A tryptophan sits on a helix of the antibiotic biosynthesis monooxygenase from Pseudomonas, near a strand whose backbone offers hydrogen bonds to a partner. This surface was the target for a nanobody.

Target sequence: MLINAVSTLEIEIAEGNVSALRCCVANYISRFEKLPGCLAYGLTNSALHSNLWLLSGYWENKEAMRAHFIASEFNALIWMIGRRSLGVRFASYFPHTGGEA

Starting nanobody: EVQLVESGGGLVQPGRSLTLSCAASGFTFDGYFSGWYRQAPGKQRELVAAILLENKNYADSVKGRFTISRDNAKNSIYLQMNSLRPEDTALYYCARSGDRGDRGFGFVWGQGTQVTVSS

Structure prediction before any mutation:
Amino acid sequence: MLINAVSTLEIEIAEGNVSALRCCVANYISRFEKLPGCLAYGLTNSALHSNLWLLSGYWENKEAMRAHFIASEFNALIWMIGRRSLGVRFASYFPHTGGEA
Amino acid sequence: EVQLVESGGGLVQPGRSLTLSCAASGFTFDGYFSGWYRQAPGKQRELVAAILLENKNYADSVKGRFTISRDNAKNSIYLQMNSLRPEDTALYYCARSGDRGDRGFGFVWGQGTQVTVSS
Repeated sequence: MLINAVSTLEIEIAEGNVSALRCCVANYISRFEKLPGCLAYGLTNSALHSNLWLLSGYWENKEAMRAHFIASEFNALIWMIGRRSLGVRFASYFPHTGGEA
Repeated sequence: EVQLVESGGGLVQPGRSLTLSCAASGFTFDGYFSGWYRQAPGKQRELVAAILLENKNYADSVKGRFTISRDNAKNSIYLQMNSLRPEDTALYYCARSGDRGDRGFGFVWGQGTQVTVSS
């Protein structure tokens, strides 16, 4: 399986919210990693700033990634995180030099 | 440095509409969690509407009446408020996640625009 799209959601968490949000986000990850076209889905934090989280999805193709981002479960995650975080930034990445998938 | 400027507030009668605007200088809203917050006297500031990419979310109290939108060319977000009620009276703030830096993101806030819904 080749990775043809990567999505990242960088999240700054207020110190008092870490434990509660980790549990909730973990439940979403368990469902998302089983989505069609999802190769992996995970939560990591910055080595330098443990309150900076990175939620990453690895996708077989752009269509699978896009379908995820318009789905109601993703919207629910964004609402939960957005109202409890200090900042949220989305990015997507694709293979070098226009690989088709 | 991001600076946010809200406009469009005012005094209106119940049942009327207003459109709030928020212009950003320096950077676009695209890719950043952004939204409208409000604070009524004696209450905590609450998130009313949020936008990230194509995702739009609303507090239950305003669903079906308020619509958030983004115009990347004008570097602005908007809040269309229909069927206004007295309980919508508040100071409305625009907010956007800042750029990622050594200190993390943080939010950038506007100064707020007053919306008053009264007979």

All structures and outcomes here were computed, and none was confirmed by experiment. Numbering runs sequentially along each chain, following no antibody scheme.

In the starting design, the first lead, CDR1 residues Gly31 and Phe33 paired backbone to backbone with target Phe90 and Val88. CDR2 and framework Leu47 covered the helix around target Trp79, while CDR3 reached target Glu10, Glu12 and Leu86.

## Variant 1

Against the target, A50Q/E54Q/A59M/F107W was predicted to perform far worse than the starting design. CDR2 Ala50 had rested on target Trp79 and CDR3 Phe107 on target Leu86, while the other two positions were peripheral. Larger side chains may have crowded the interface, but no reliable pose emerged to show this.

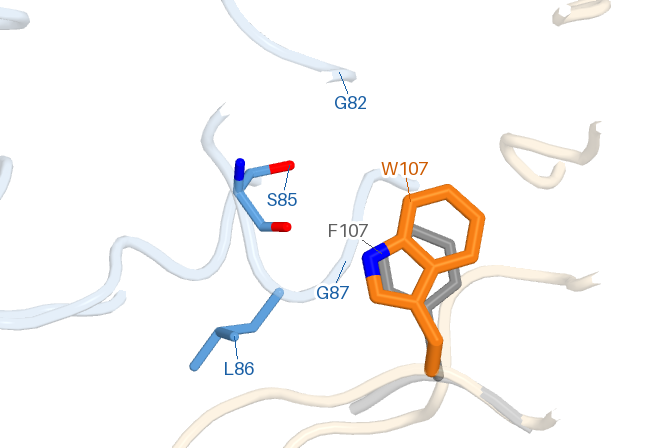
F107W laid onto the earlier pose near target Gly82, Ser85, Leu86 and Gly87, with the old side chain gray, the new orange and target residues blue. Only one of the repeated predictions is pictured each time, with dashes for its possible hydrogen bonds; the text counts only contacts that most of the models share.

## Variant 2

The computed effect of L52V/R100S/F107V on binding was a large reduction. The swaps shortened CDR2 Leu52, which had touched target Ile78 and Phe90, shrank Phe107, and removed the CDR3 arginine paired with target Glu10. The variant could not be placed with confidence.

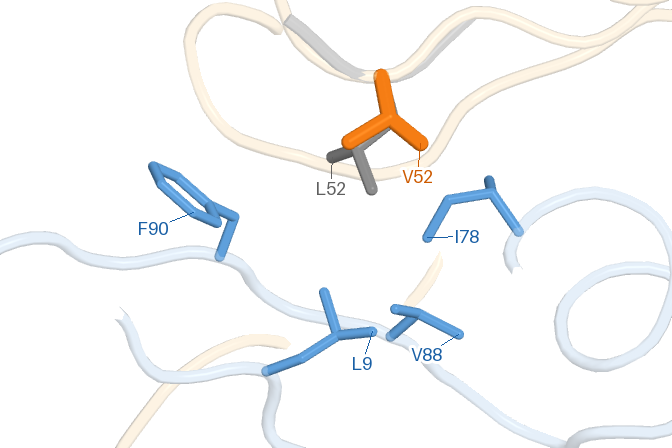
L52V laid onto the earlier pose, beside target Leu9, Ile78, Val88 and Phe90.

## Variant 3

Predicted binding improved after G31N/D102G/G104F, making this the current lead. In CDR3, Phe104 spread over target Glu10, Glu12 and the strand from Leu86 to Arg89, where glycine had offered almost nothing, and took over from its neighbor Phe105. Binder Asn31 added packing and a hydrogen bond at target Phe90, while position 102 stayed marginal.

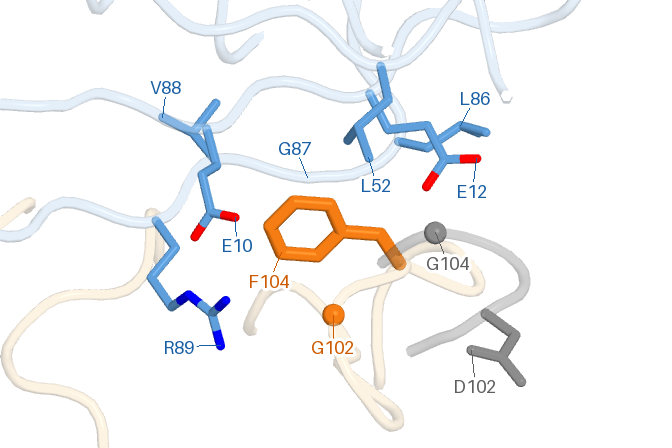
G104F and D102G with target Glu10, Glu12, Leu52 and Leu86 to Arg89.

## Variant 4

N31V/Y32F/R103A was modelled as performing worse than the current lead. Binder Val31 kept only the backbone pairing with target Phe90, and Phe32 lost the hydrogen bond to target Arg89. In CDR3, Ala103 gave up a salt bridge to target Glu12 and contact with His49. Any of these losses could have mattered.

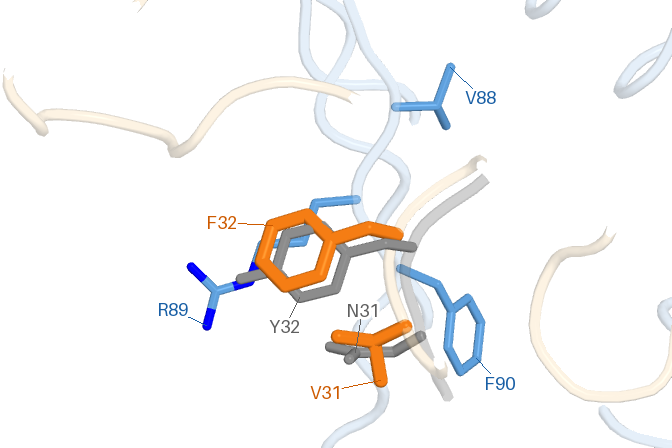
N31V and Y32F beside target Val88, Arg89 and Phe90.

## Variant 5

Judged against the current lead, the predicted effect of L52F was a reduction in binding. The binder's leucine had touched target Ile78, and the ring also reached Leu9, Phe74, Val88 and Phe90. However, binder Asn31 and Asn55 each lost a hydrogen bond, so filling this hydrophobic pocket may have come at a cost nearby.

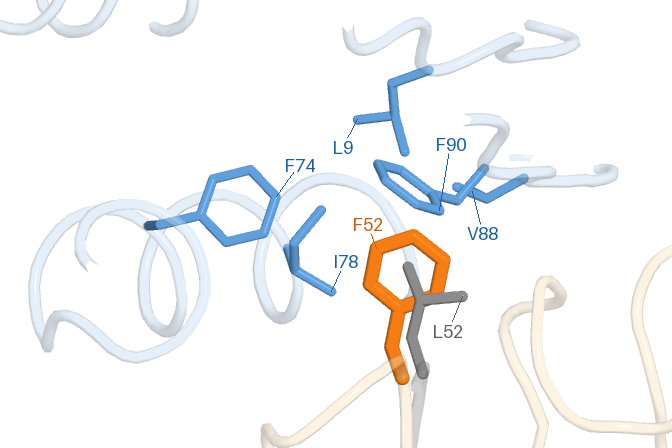
L52F among target Leu9, Phe74, Ile78, Val88 and Phe90.

## Variant 6

Modelled binding deteriorated sharply after F104G. The glycine made no lasting contact with the target strands that the ring had covered. This lone reversion suggested that Phe104 accounted for much of the gain in variant 3.

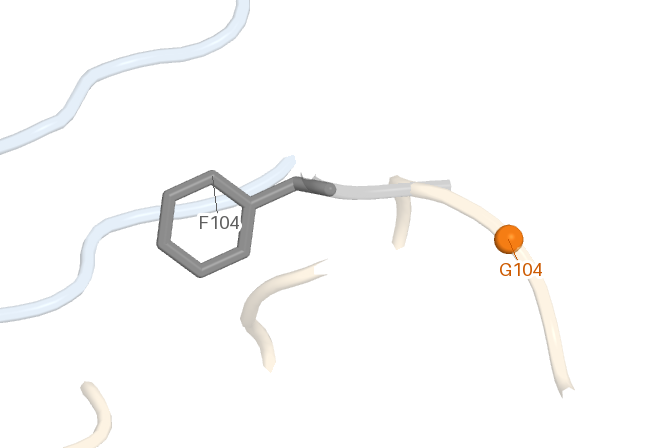
F104G, with the old binder laid onto the new pose and no target residue near enough to draw.

## Variant 7

The F105Y variant was predicted to outperform the current lead, and replaced it. CDR3 Phe105 had no stable partner by then, and tyrosine only grazed target Leu86, so the contacts did not explain the gain.

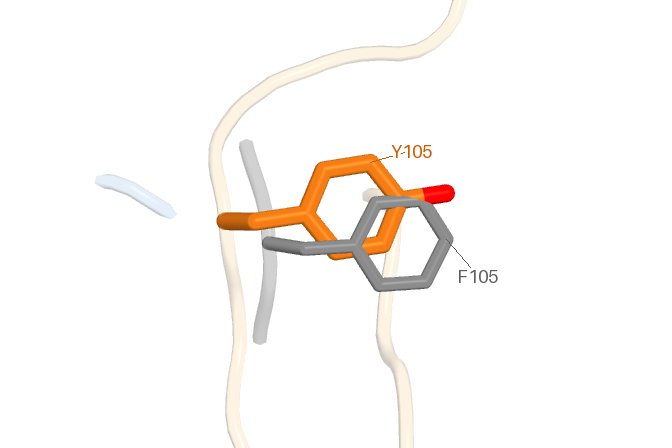
F105Y, with no target residue near enough to draw.

## Variant 8

The expected effect of F33L/K56R/R103W was a large loss of binding. Binder Leu33 still held target Val88 but no longer reached Ile78 and Gly82, so it ceased to span strand and helix. Binder Trp103 lost the arginine's links to target Glu12 and His49, whereas position 56 had little contact to lose.

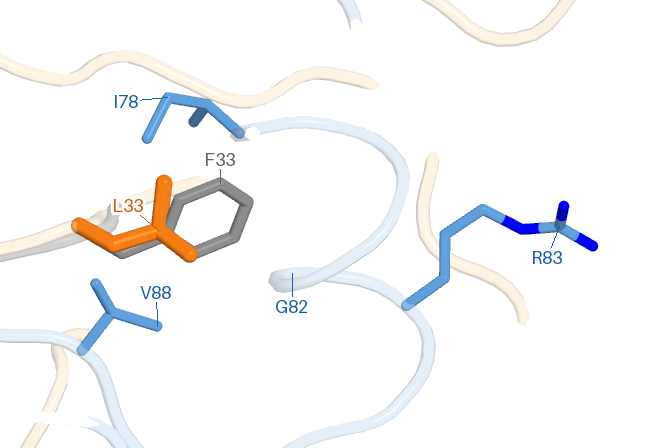
F33L with target Ile78, Gly82, Arg83 and Val88.

## Variant 9

Computed binding fell steeply after L52Y/N57T/G102E. Binder Leu52 had lain against target Ile78 and Phe90, Asn57 against target Asn75 and Trp79, and Gly102 near target Arg89. A hydroxyl may suit the hydrophobic pocket poorly, but without a trustworthy pose this remained conjecture.

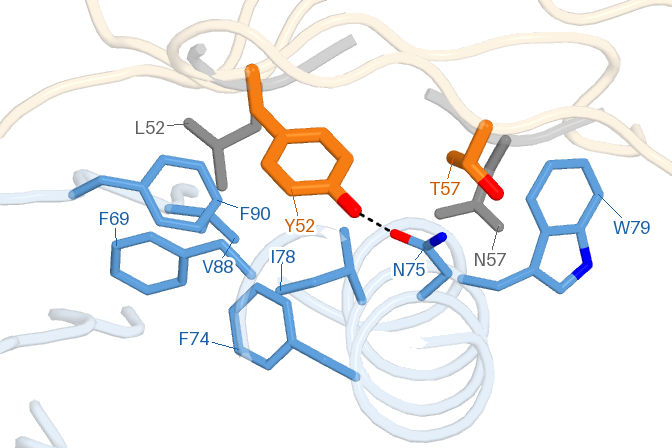
L52Y and N57T near target Phe74, Asn75, Ile78, Trp79 and Phe90.

## Variant 10

L52I/N55W/S97I fared far worse than the current lead in the prediction. Besides reshaping the pocket residue, it removed side chains that had formed hydrogen bonds: CDR2 Asn55 to target Phe69 and Asn75, and CDR3 Ser97 to target Val88. The new complex was too uncertain to interpret.

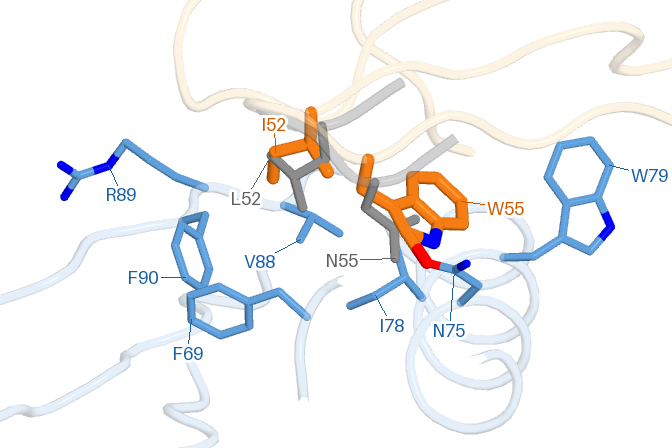
N55W and L52I near target Phe69, Asn75, Ile78 and Phe90.

## Variant 11

The modelled effect of N31L/N55F/A59K/D99E on binding was a large reduction. Binder Leu31 retained only its backbone bond to target Phe90, and Phe55 traded hydrogen bonds for contact with target Phe69 and Phe74. Binder Lys59 scarcely met target Trp79, where alanine had rested, while Glu99 preserved the salt bridge to target Arg89.

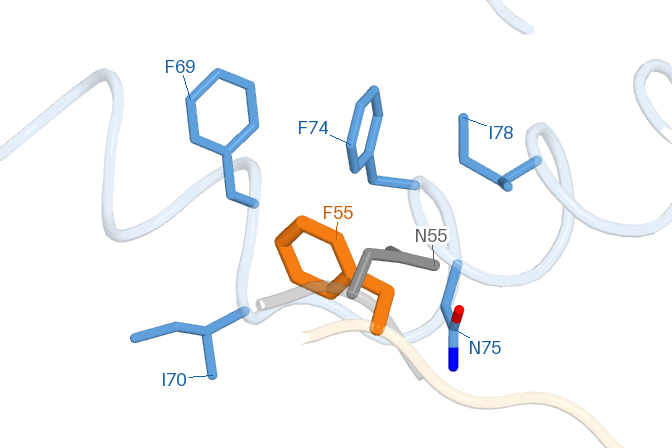
N55F beside target Phe69, Ile70, Phe74, Asn75 and Ile78.

## Variant 12

Predicted binding improved after L52F/K56T/S97G/F107L, which became the current lead. Binder Phe52 filled the same pocket as in variant 5, and the backbone of Thr56 gained a hydrogen bond to target Asn75. Binder Gly97 gave up serine's bond to target Val88, and position 107 remained marginal. Since L52F alone had been unfavorable, one or more companion swaps probably helped accommodate the ring.

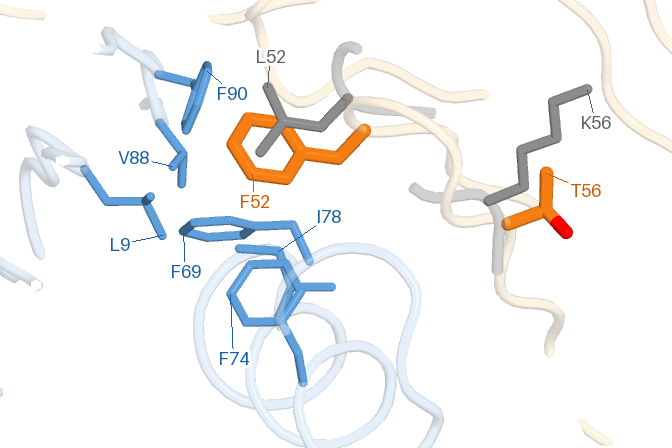
L52F and K56T with target Leu9, Phe69, Phe74, Ile78, Val88 and Phe90.

## Variant 13

N55F/G97S/L107G was computed to perform far worse than the current lead. Binder Phe55 touched more of the target, including Ile70 and Ala71, but lost the hydrogen bond to target Phe69. Its neighbors Thr56 and Asn57 lost bonds to target Asn75. Binder Ser97 regained its bond to target Val88, and Gly107 lost a faint contact. Broader packing apparently could not offset the losses.

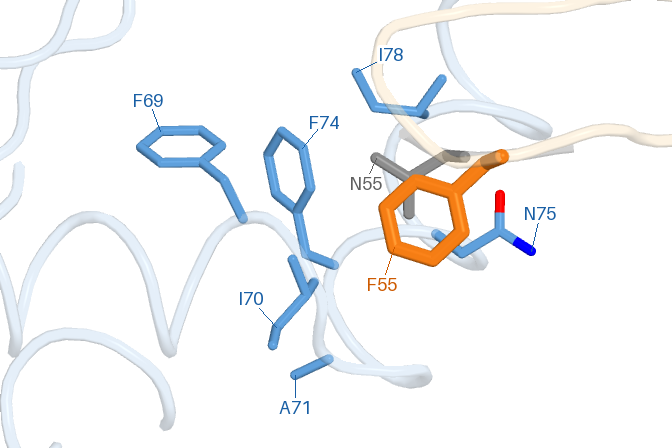
N55F against target Phe69, Ile70, Ala71, Phe74 and Asn75.

## Variant 14

The predicted effect of F52L/T56I/F104G was a steep drop in binding. Binder Leu52 reached only target Ile78 and Phe90, Ile56 lost the bond to target Asn75, and Gly104 no longer covered the strands. F104G alone had already been very costly in an earlier lead.

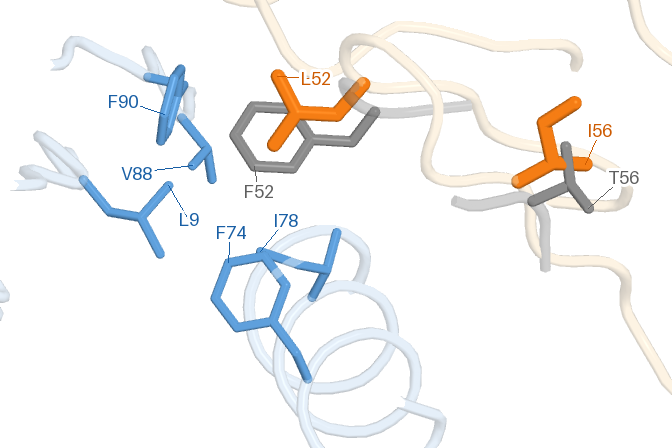
F52L and T56I with target Leu9, Phe74, Ile78, Val88 and Phe90.

## Variant 15

Modelled binding deteriorated after F52L. Leucine kept only target Ile78 among the pocket contacts, and binder Leu53 and Glu54 let go of target Phe69 and Ile70. The preference seen in variant 5 had reversed, implying that the better residue here depended on the rest of the binder.

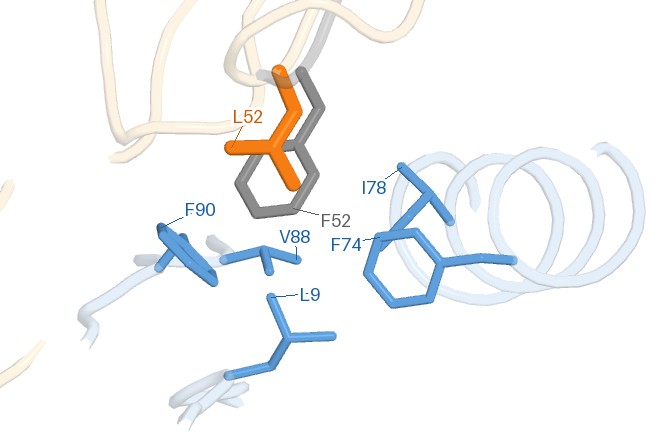
F52L among target Leu9, Phe74, Ile78, Val88 and Phe90.

## Variant 16

The Y32A variant was expected to perform worse than the current lead. The CDR1 tyrosine had lain against target Arg89, which alanine hardly reached. Aromatic rings pair well with arginine's flat, charged group, so this loss was a plausible cause, although CDR2 contacts loosened too.

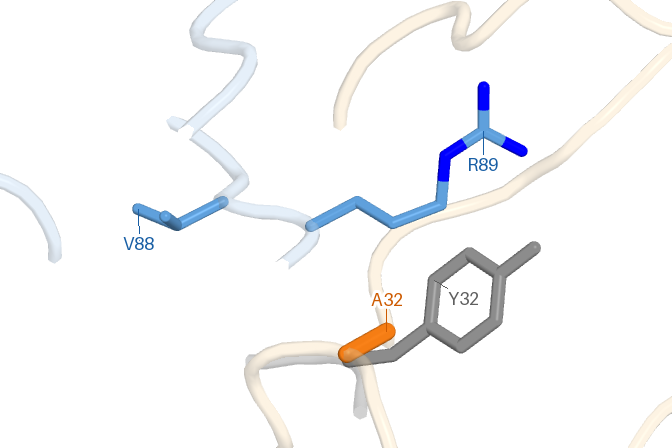
Y32A beside target Val88 and Arg89.

## Variant 17

The computed effect of Y32A/F52L/Y105P/L107Y on binding was a large reduction. Binder Ala32 lost target Arg89, and Leu52 filled less of the pocket. The pose shifted: CDR3 Pro105 and Tyr107, at formerly marginal positions, engaged the target strand at Val88 and Leu86, while CDR1 lost its backbone pairing. The new arrangement seemed a poor substitute.

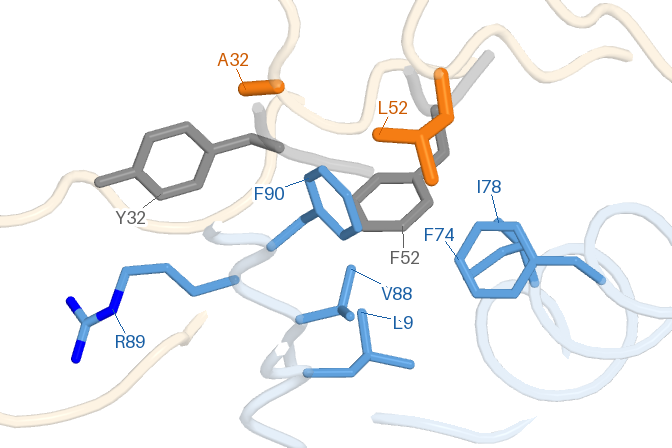
F52L and Y32A with target Phe74, Ile78, Val88, Arg89 and Phe90.

## What the target favored

Variant 12 was the best overall, with a confidently modelled interface and predicted binding far better than the start. It carried G31N/L52F/K56T/S97G/D102G/G104F/F105Y/F107L.

Final sequence: EVQLVESGGGLVQPGRSLTLSCAASGFTFDNYFSGWYRQAPGKQRELVAAIFLENTNYADSVKGRFTISRDNAKNSIYLQMNSLRPEDTALYYCARGGDRGGRFYGLVWGQGTQVTVSS

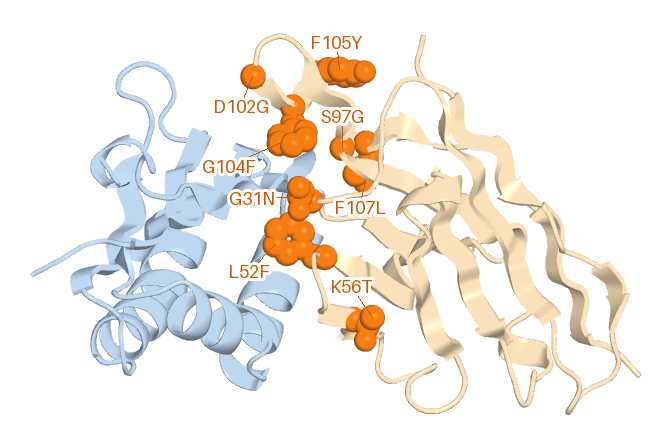
The final complex, with the target pale blue, the binder pale orange and side chains that differ from the start as orange spheres.

The predictions favored a binder that paired its CDR1 backbone with target Val88 and Phe90 and surrounded that pairing with aromatic rings. Single swaps supported binder Phe104 across the strands, Tyr32 against target Arg89 and, for unclear reasons, Tyr105. Binder Phe52 suited the pocket by target Ile78, but only alongside K56T/S97G/F107L.

Weaker evidence, from combined swaps, favored binder Phe33 between helix and strand, a positive Arg103 near target Glu12, and small hydrogen-bonding asparagines at positions 31 and 55. The predictions argued against stripping the ring from binder position 32 or 104, placing a bulky aromatic at 55, or gaining CDR3 contacts at the expense of the CDR1 pairing.